# Designing a minibinder for aspartyl-tRNA amidotransferase subunit B

The target is aspartyl-tRNA amidotransferase subunit B from Emdodecavirus.

Target sequence: MSTIYSKIKADFIGARKKRIQLNVSLLSTVIGEMDNEASRAKTGSKEVSDEVAIKVLKKFSSNLEEVINLSKNDIVRDGDPEIEKIIIDSYLPKQLTEDELRAAIKTSGFTSMKDIMAFLKANHAGLYDGKMASQIAKEFA

Starting binder sequence: SSVKATEKQKETFVNGVLNARKLGKRARKEIKRSLEKLVERPRLSMEALERAMERLEKKLHKKGLMSPADIWTIMKKIKAMFRKLMASA

Co-folded model of the target and the binder:
Amino acid sequence: MSTIYSKIKADFIGARKKRIQLNVSLLSTVIGEMDNEASRAKTGSKEVSDEVAIKVLKKFSSNLEEVINLSKNDIVRDGDPEIEKIIIDSYLPKQLTEDELRAAIKTSGFTSMKDIMAFLKANHAGLYDGKMASQIAKEFA
Amino acid sequence: SSVKATEKQKETFVNGVLNARKLGKRARKEIKRSLEKLVERPRLSMEALERAMERLEKKLHKKGLMSPADIWTIMKKIKAMFRKLMASA
Repeated sequence: MSTIYSKIKADFIGARKKRIQLNVSLLSTVIGEMDNEASRAKTGSKEVSDEVAIKVLKKFSSNLEEVINLSKNDIVRDGDPEIEKIIIDSYLPKQLTEDELRAAIKTSGFTSMKDIMAFLKANHAGLYDGKMASQIAKEFA
Repeated sequence: SSVKATEKQKETFVNGVLNARKLGKRARKEIKRSLEKLVERPRLSMEALERAMERLEKKLHKKGLMSPADIWTIMKKIKAMFRKLMASA
């Protein structure tokens, strides 16, 4: 079973061979951040877990959204962040929509914030926005 | 091409970048120094920006002052804000 990290590294090598400089620059930076985060976890492993990779990818996606919003009303703007965000988001596993998350919490039967968040972590780790999950969980608590 | 900006426009740009994200004290100092040096040039250009960004990016990486993701992000914000400065001058 390949990891998200290993797929990104393979795509980086492919982008270098094809001289797709936007992808090369983006993916090399992503790999560097994943390596940094894995080192911070004190594993010493060169393998980056999918949990770490998802955390990093979500950080990049959020940061790119900030850049996109900064320029969205400019007459002359760089379209690269929009392309980069599409690329980043393509590596993320399918995220639960607000409705899917609400349904999962409802089906769980849990009614405390603590139990709901533990349930989501146990069953859907990395597949939801933590802020949105907290807001929705308040509806059932 | 190149433009000449007012002191207020230069200050707005530098402060805008420094306030765009929470920055560690050392990172903030390095970014501020680099941007002030850039905007004190007789004329502002995208070419000068690109050279300044390249030097700043390398320094932030070398000194370990920001994560790769945060360096990537701040560089994009600097570029976008500098374009606004160029357009307004």

All structures and binding effects described here are computed predictions, not experimental results.

## The first turns of the binder's fourth helix

Step 1 makes the mutation W72E in the starting design, our first template, and predicted affinity is far lower. The binder's Trp72 rests against the target's Leu26, Thr29, Phe60 and Glu84. With glutamate there, the binder cannot be placed reliably. The likely cause is that a large ring has left a mostly nonpolar patch, and a negative charge has arrived beside the target's Glu84.

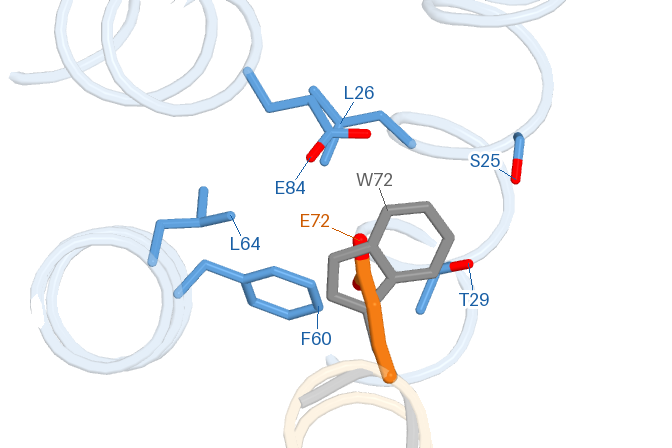
W72E is laid onto the earlier pose, with the old side chain in gray, the new one in orange and target residues, including Leu26, Thr29 and Phe60, in blue. Only one of the repeated predictions is pictured each time, with dashes for its possible hydrogen bonds; the text counts only contacts that most of the models share.

Step 2, A69K, is predicted to diminish binding. The binder's Ala69 touches the target's Glu33, Lys59 and Phe60 and makes a backbone hydrogen bond to Glu33. Lysine stays against Glu33 and Phe60 but loses that bond and the Lys59 contact, and the binder's Arg21 and Ser67 lose their polar contacts too. Repulsion from the target's Lys59 may be responsible. The template keeps alanine.

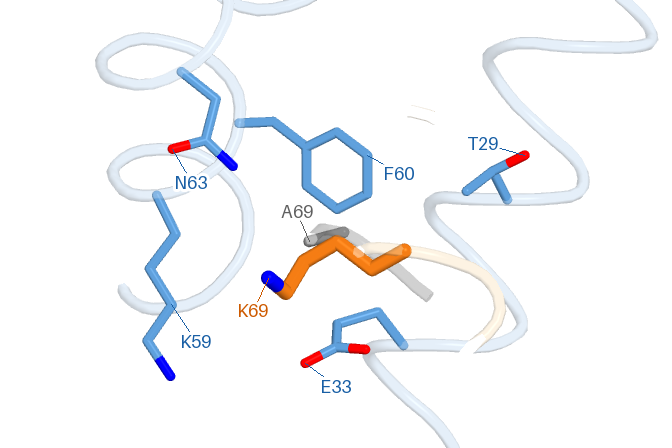
A69K is shown with the target's Glu33, Lys59 and Phe60.

In step 3, A69R is predicted to be severely damaging. Alanine's snug contacts give way to an uncertain binding position. Although the target's Glu33 might seem to invite a positive partner, both basic side chains fare poorly, perhaps because they also bring charge close to its Lys59.

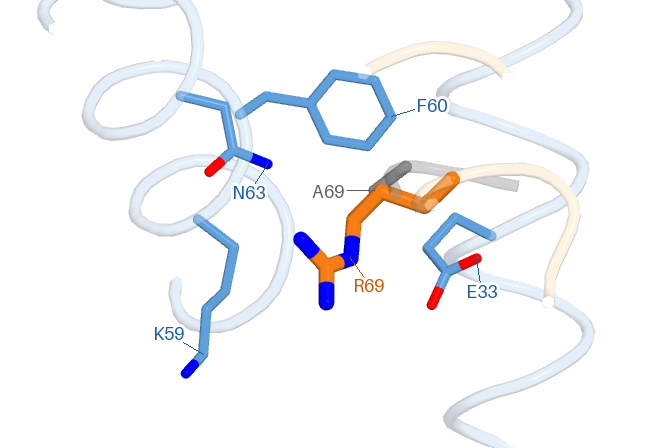
A69R is shown with the target's Glu33, Lys59, Phe60 and Asn63.

## The middle of the helix and the preceding loop

Step 4 tries K76E, which is predicted to destabilize the complex greatly. The binder's Lys76 lies along the target's Leu64 and Val67 and forms a salt bridge with its Glu84. The variant has no dependable docking arrangement, plausibly because reversing the charge turns that attraction into repulsion.

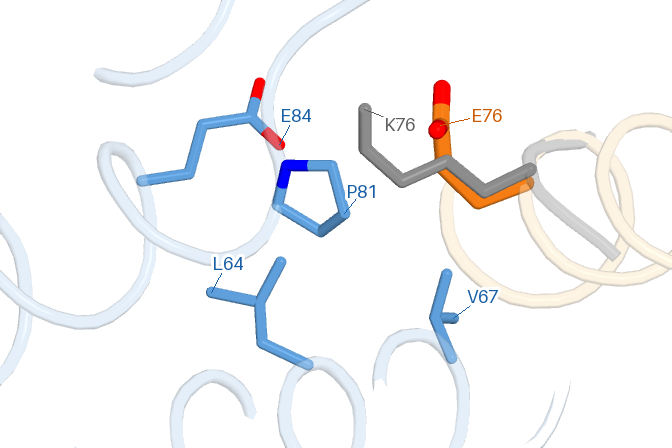
K76E is shown with the target's Leu64, Val67 and Glu84.

Step 5 combines P68L, K76L and A80E, and predicted affinity is much lower. In the template, Pro68 only grazes the target's Thr29, Glu33 and Asn36, and Ala80 only grazes its Leu70 and Ser71. How the variant would bind is unclear. Leucine cannot preserve the salt bridge from binder position 76, which makes K76L a suspect, but the mutations cannot be judged separately.

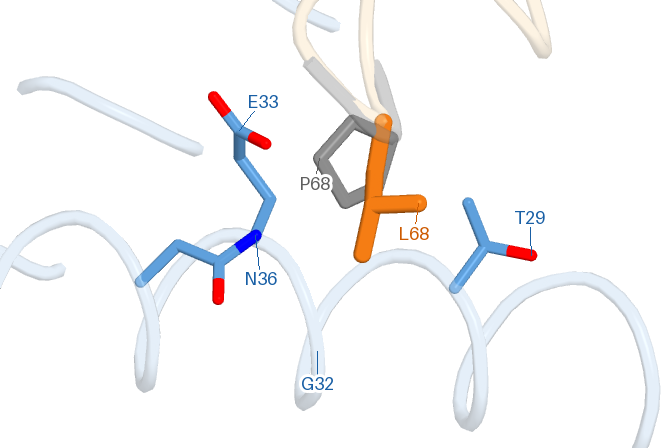
P68L is shown with the target's Thr29, Gly32, Glu33 and Asn36.

With S67A, step 6 is predicted to be deleterious. The binder's Ser67, in the loop before the helix, hydrogen-bonds to the target's Lys59, whereas alanine has no hydroxyl and makes no lasting contact. The binder shifts, losing the backbone bond from Ala69 to the target's Glu33 and the contact of Lys76 with the target's Leu64. Serine often caps the start of a helix, so its value may be partly structural. The starting design remains the template.

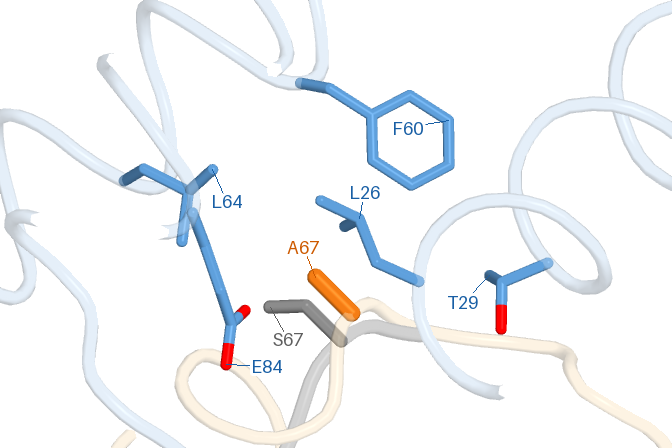
For S67A, the old binder is laid onto the new pose, with the target's Leu26, Thr29, Phe60, Leu64 and Glu84 drawn.

## Around the target's Leu70

Step 7 introduces M81Y, which is predicted to boost binding. Methionine and tyrosine both lean on the target's Leu70, but a flat, rigid ring may cover it better. The binder's Lys84 now also reaches Leu70, and its Arg83 settles against the target's Asp78, although Ser67 loses its hydrogen bond. This variant becomes the template.

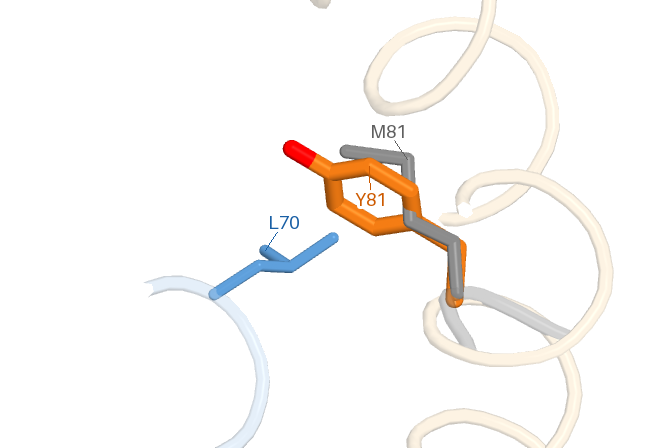
M81Y is shown with the target's Leu70.

In step 8, W72F, A80K and Y81W together are predicted to be strongly deleterious. The binder's Phe72 keeps the target's Leu26, Thr29 and Phe60 and gains Leu64, but gives up Ser25 and Glu84. Its Lys80 spreads across the target's Val67, Leu70 and Ser71, and its Trp81 stays on Leu70. The binder's Lys84 no longer rests against the target's Asp74. These modest changes do not explain so large a loss or single out one mutation.

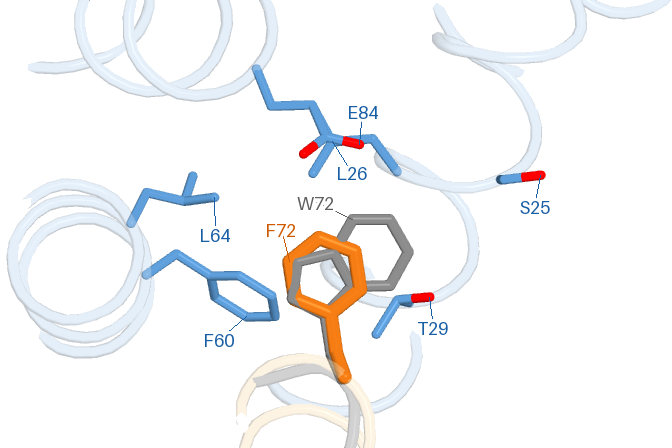
W72F is shown with the target's Ser25, Leu26, Thr29, Phe60, Leu64 and Glu84.

Step 9, Y81E, is predicted to diminish binding sharply. Glutamate hardly reaches the target's Leu70, which tyrosine covers, and the return of the binder's Ser67 hydrogen bond does not compensate. A short acidic side chain is probably a poor cover for leucine, especially on a target surface that already carries Glu66 and Asp74.

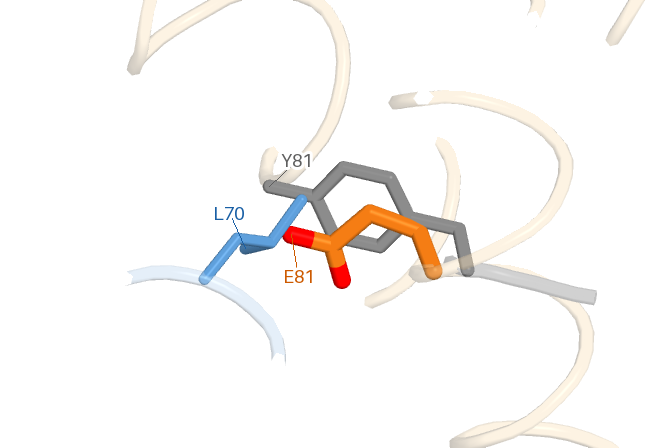
Y81E is shown with the target's Leu70.

## The binder's central lysines and position 69

Step 10 makes K77N, and predicted affinity is far lower. The binder's Lys77 forms a salt bridge with the target's Glu66 while its carbon chain lies over Val67 and Leu70. Asparagine, short and uncharged, loses the bridge and only brushes the nonpolar pair. Lysine appears to do two jobs here, supplying both charge and packing.

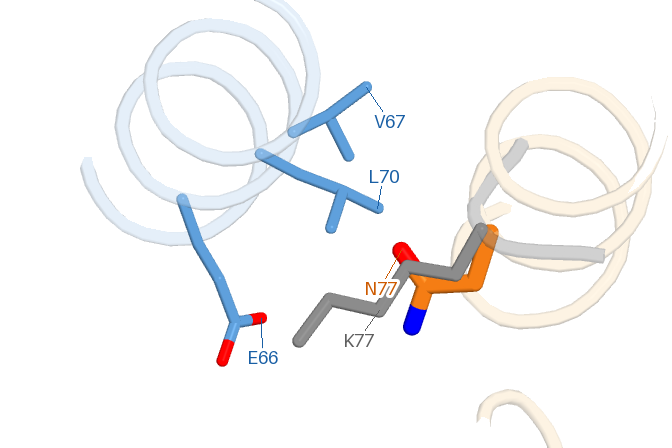
K77N is shown with the target's Glu66, Val67 and Leu70.

In step 11, K76R is predicted to destabilize the complex. Arginine preserves the salt bridge to the target's Glu84 and the contact with Val67, but loses Leu64. Among other rearrangements, the binder's Arg21 loses its bridge to the target's Glu66, and its Lys77 leaves Val67. Positive charge alone seems insufficient, and the slimmer lysine may fit better. The template keeps Lys76.

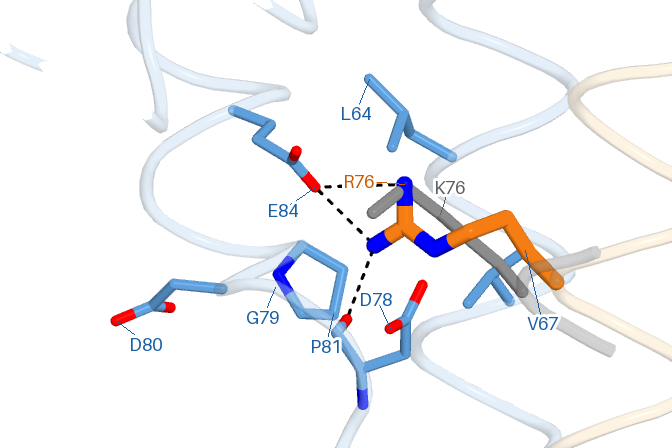
K76R is shown with the target's Leu64, Val67, Asp78 and Glu84.

Step 12, A69L, is predicted to be advantageous. Leucine keeps the backbone hydrogen bond to the target's Glu33 and the packing against Glu33 and Phe60, and it reaches Lys59, which alanine does not in this template. The gain comes despite losses elsewhere, including the binder's Asp70 salt bridge to Lys59 and its Arg21 hydrogen bond to the target's Asn63. Set beside steps 2 and 3, this suggests that the site welcomes extra bulk if it is nonpolar. Leu69 joins Tyr81 in the template.

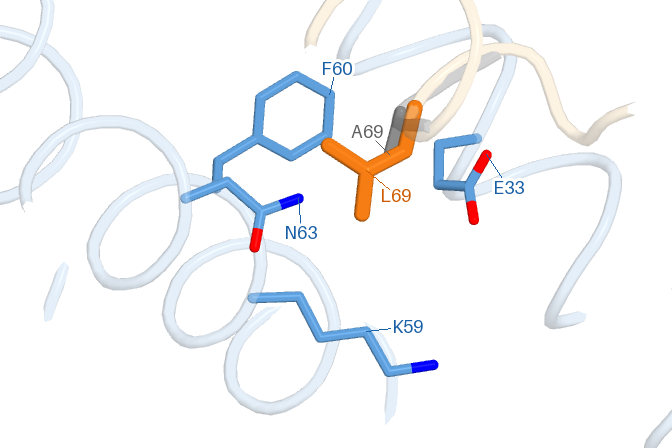
A69L is shown with the target's Glu33, Lys59, Phe60 and Asn63.

## Along the helix and away from the contact surface

Step 13 combines K76R, A80V and R83Q, and is predicted to diminish binding. The binder's Arg76 again misses the target's Leu64, while its Val80 adds the target's Ser71 to the existing Leu70 contact. Its Gln83 gives up arginine's salt bridge to the target's Asp78 and only skims Ile75. Because K76R is predicted to be damaging alone, this result says little about the other two mutations.

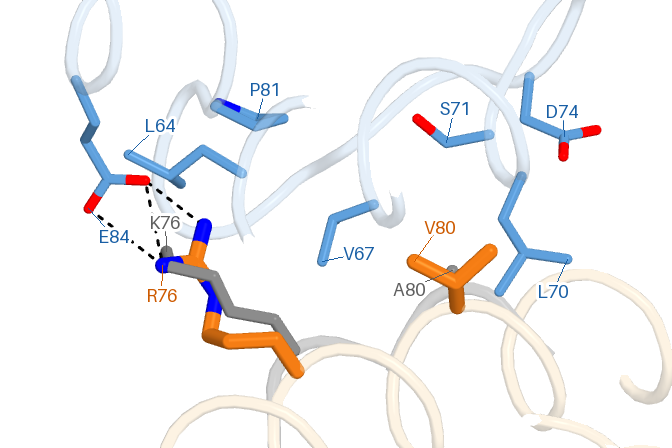
K76R and A80V are shown with the target's Leu64, Val67, Leu70, Ser71 and Glu84.

Step 14, E36K, is predicted to be neutral. This position lies in the binder's second helix, and neither side chain makes a persistent contact with the target, which probably explains why even a charge reversal passes unnoticed. The template keeps glutamate.

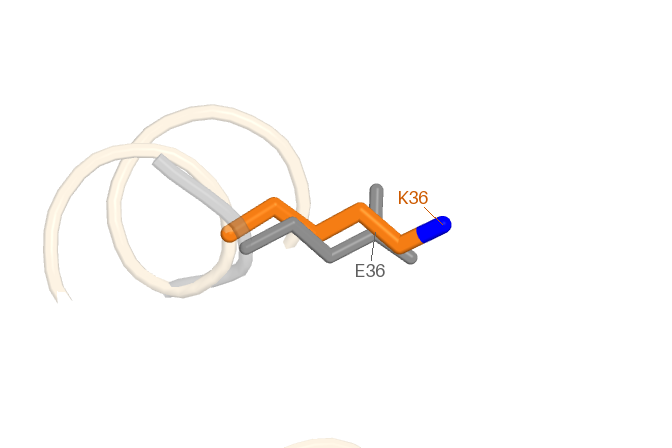
E36K is shown with no target residue near enough to draw.

With K76F in step 15, predicted affinity is much lower, and the binder has no well-defined position on the target. Phenylalanine might seem to suit the target's Leu64 and Val67, but it cannot replace lysine's salt bridge to Glu84, and its ring may be too wide. Lysine stays.

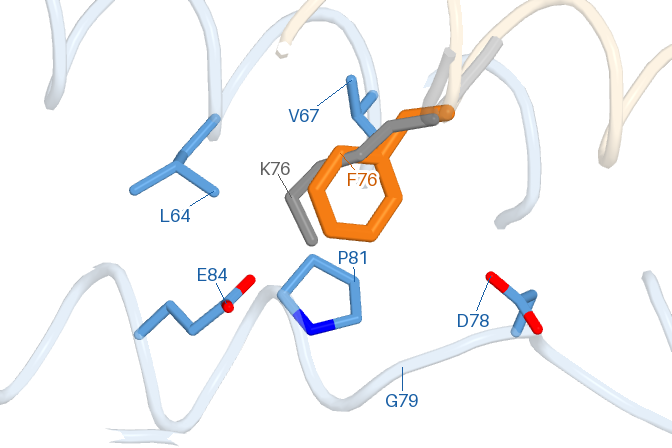
K76F is shown with the target's Leu64, Val67 and Glu84.

## The two ends of the contact helix

Step 16 brings together E50D, P68I and A80V, and is predicted to stabilize the complex. Position 50, in the binder's third helix, stays clear of the target. Where proline makes only glancing contact, the binder's Ile68 sits against the target's Gly32 and forms a backbone hydrogen bond to Glu33, plausibly through the amide hydrogen that proline lacks. The binder's Val80 touches the target's Ser71 as well as Leu70. These two interface changes are the likelier contributors, though neither is tested alone. All three mutations enter the template.

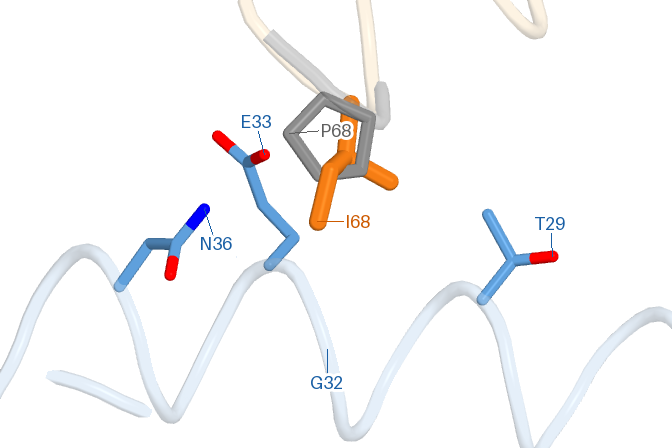
P68I is shown with the target's Thr29, Gly32, Glu33 and Asn36.

Step 17, Y81R, is predicted to be tolerated, leaving affinity about the same. Arginine lies against the target's Leu70 as tyrosine does. Its long chain and flat end may offer similar cover, which glutamate does not, so an aromatic ring seems optional. The template keeps tyrosine.

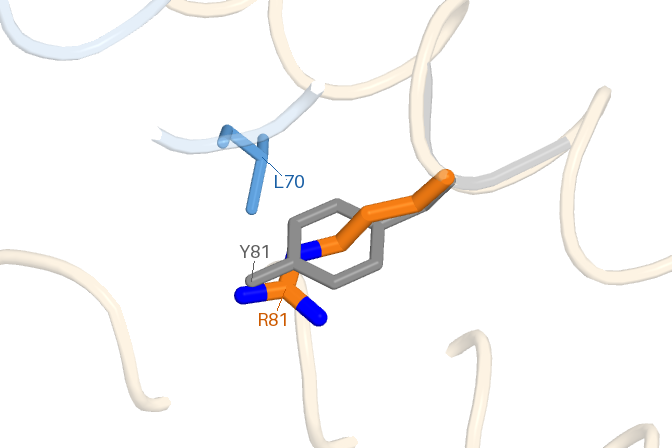
Y81R is shown with the target's Leu70.

## The whole interface

The best design is the template from step 16, carrying E50D, P68I, A69L, A80V and M81Y. Its predicted affinity is far higher than that of the starting design, and its interface is modelled with confidence.

Final binder sequence: SSVKATEKQKETFVNGVLNARKLGKRARKEIKRSLEKLVERPRLSMEALDRAMERLEKKLHKKGLMSILDIWTIMKKIKVYFRKLMASA

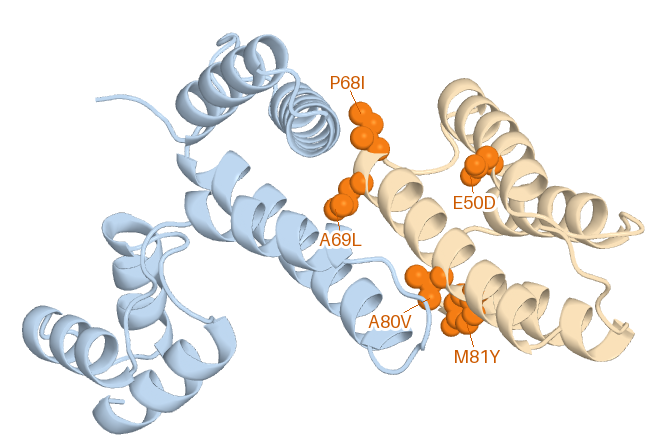
The final complex is shown with the target in pale blue, the binder in pale orange and the side chains that differ from the start as orange spheres.

The predictions favor a binder that lays one helix across the target's nonpolar patches and pairs with the acidic residues around them. At its center, they favor tryptophan at binder position 72, against the target's Leu26, Thr29, Phe60 and Leu64, and lysines at 76 and 77, which cover nonpolar residues while reaching the target's Glu84 and Glu66, respectively.

At the start of the helix, they favor serine at 67 and the nonpolar leucine at 69. At the other end, position 81 needs a side chain able to cover the target's Leu70, such as tyrosine or arginine. Isoleucine at 68 and valine at 80 are supported only as part of a combination. The binder's Arg21, Thr73 and Lys84 add polar contacts with the target's Asn63, Glu66 and Asp74, though no step tests them directly.

The predictions argue against glutamate at binder positions 72, 76 and 81, positive charge at 69, alanine at 67, a short neutral side chain at 77, and even the seemingly conservative swap of Lys76 for arginine.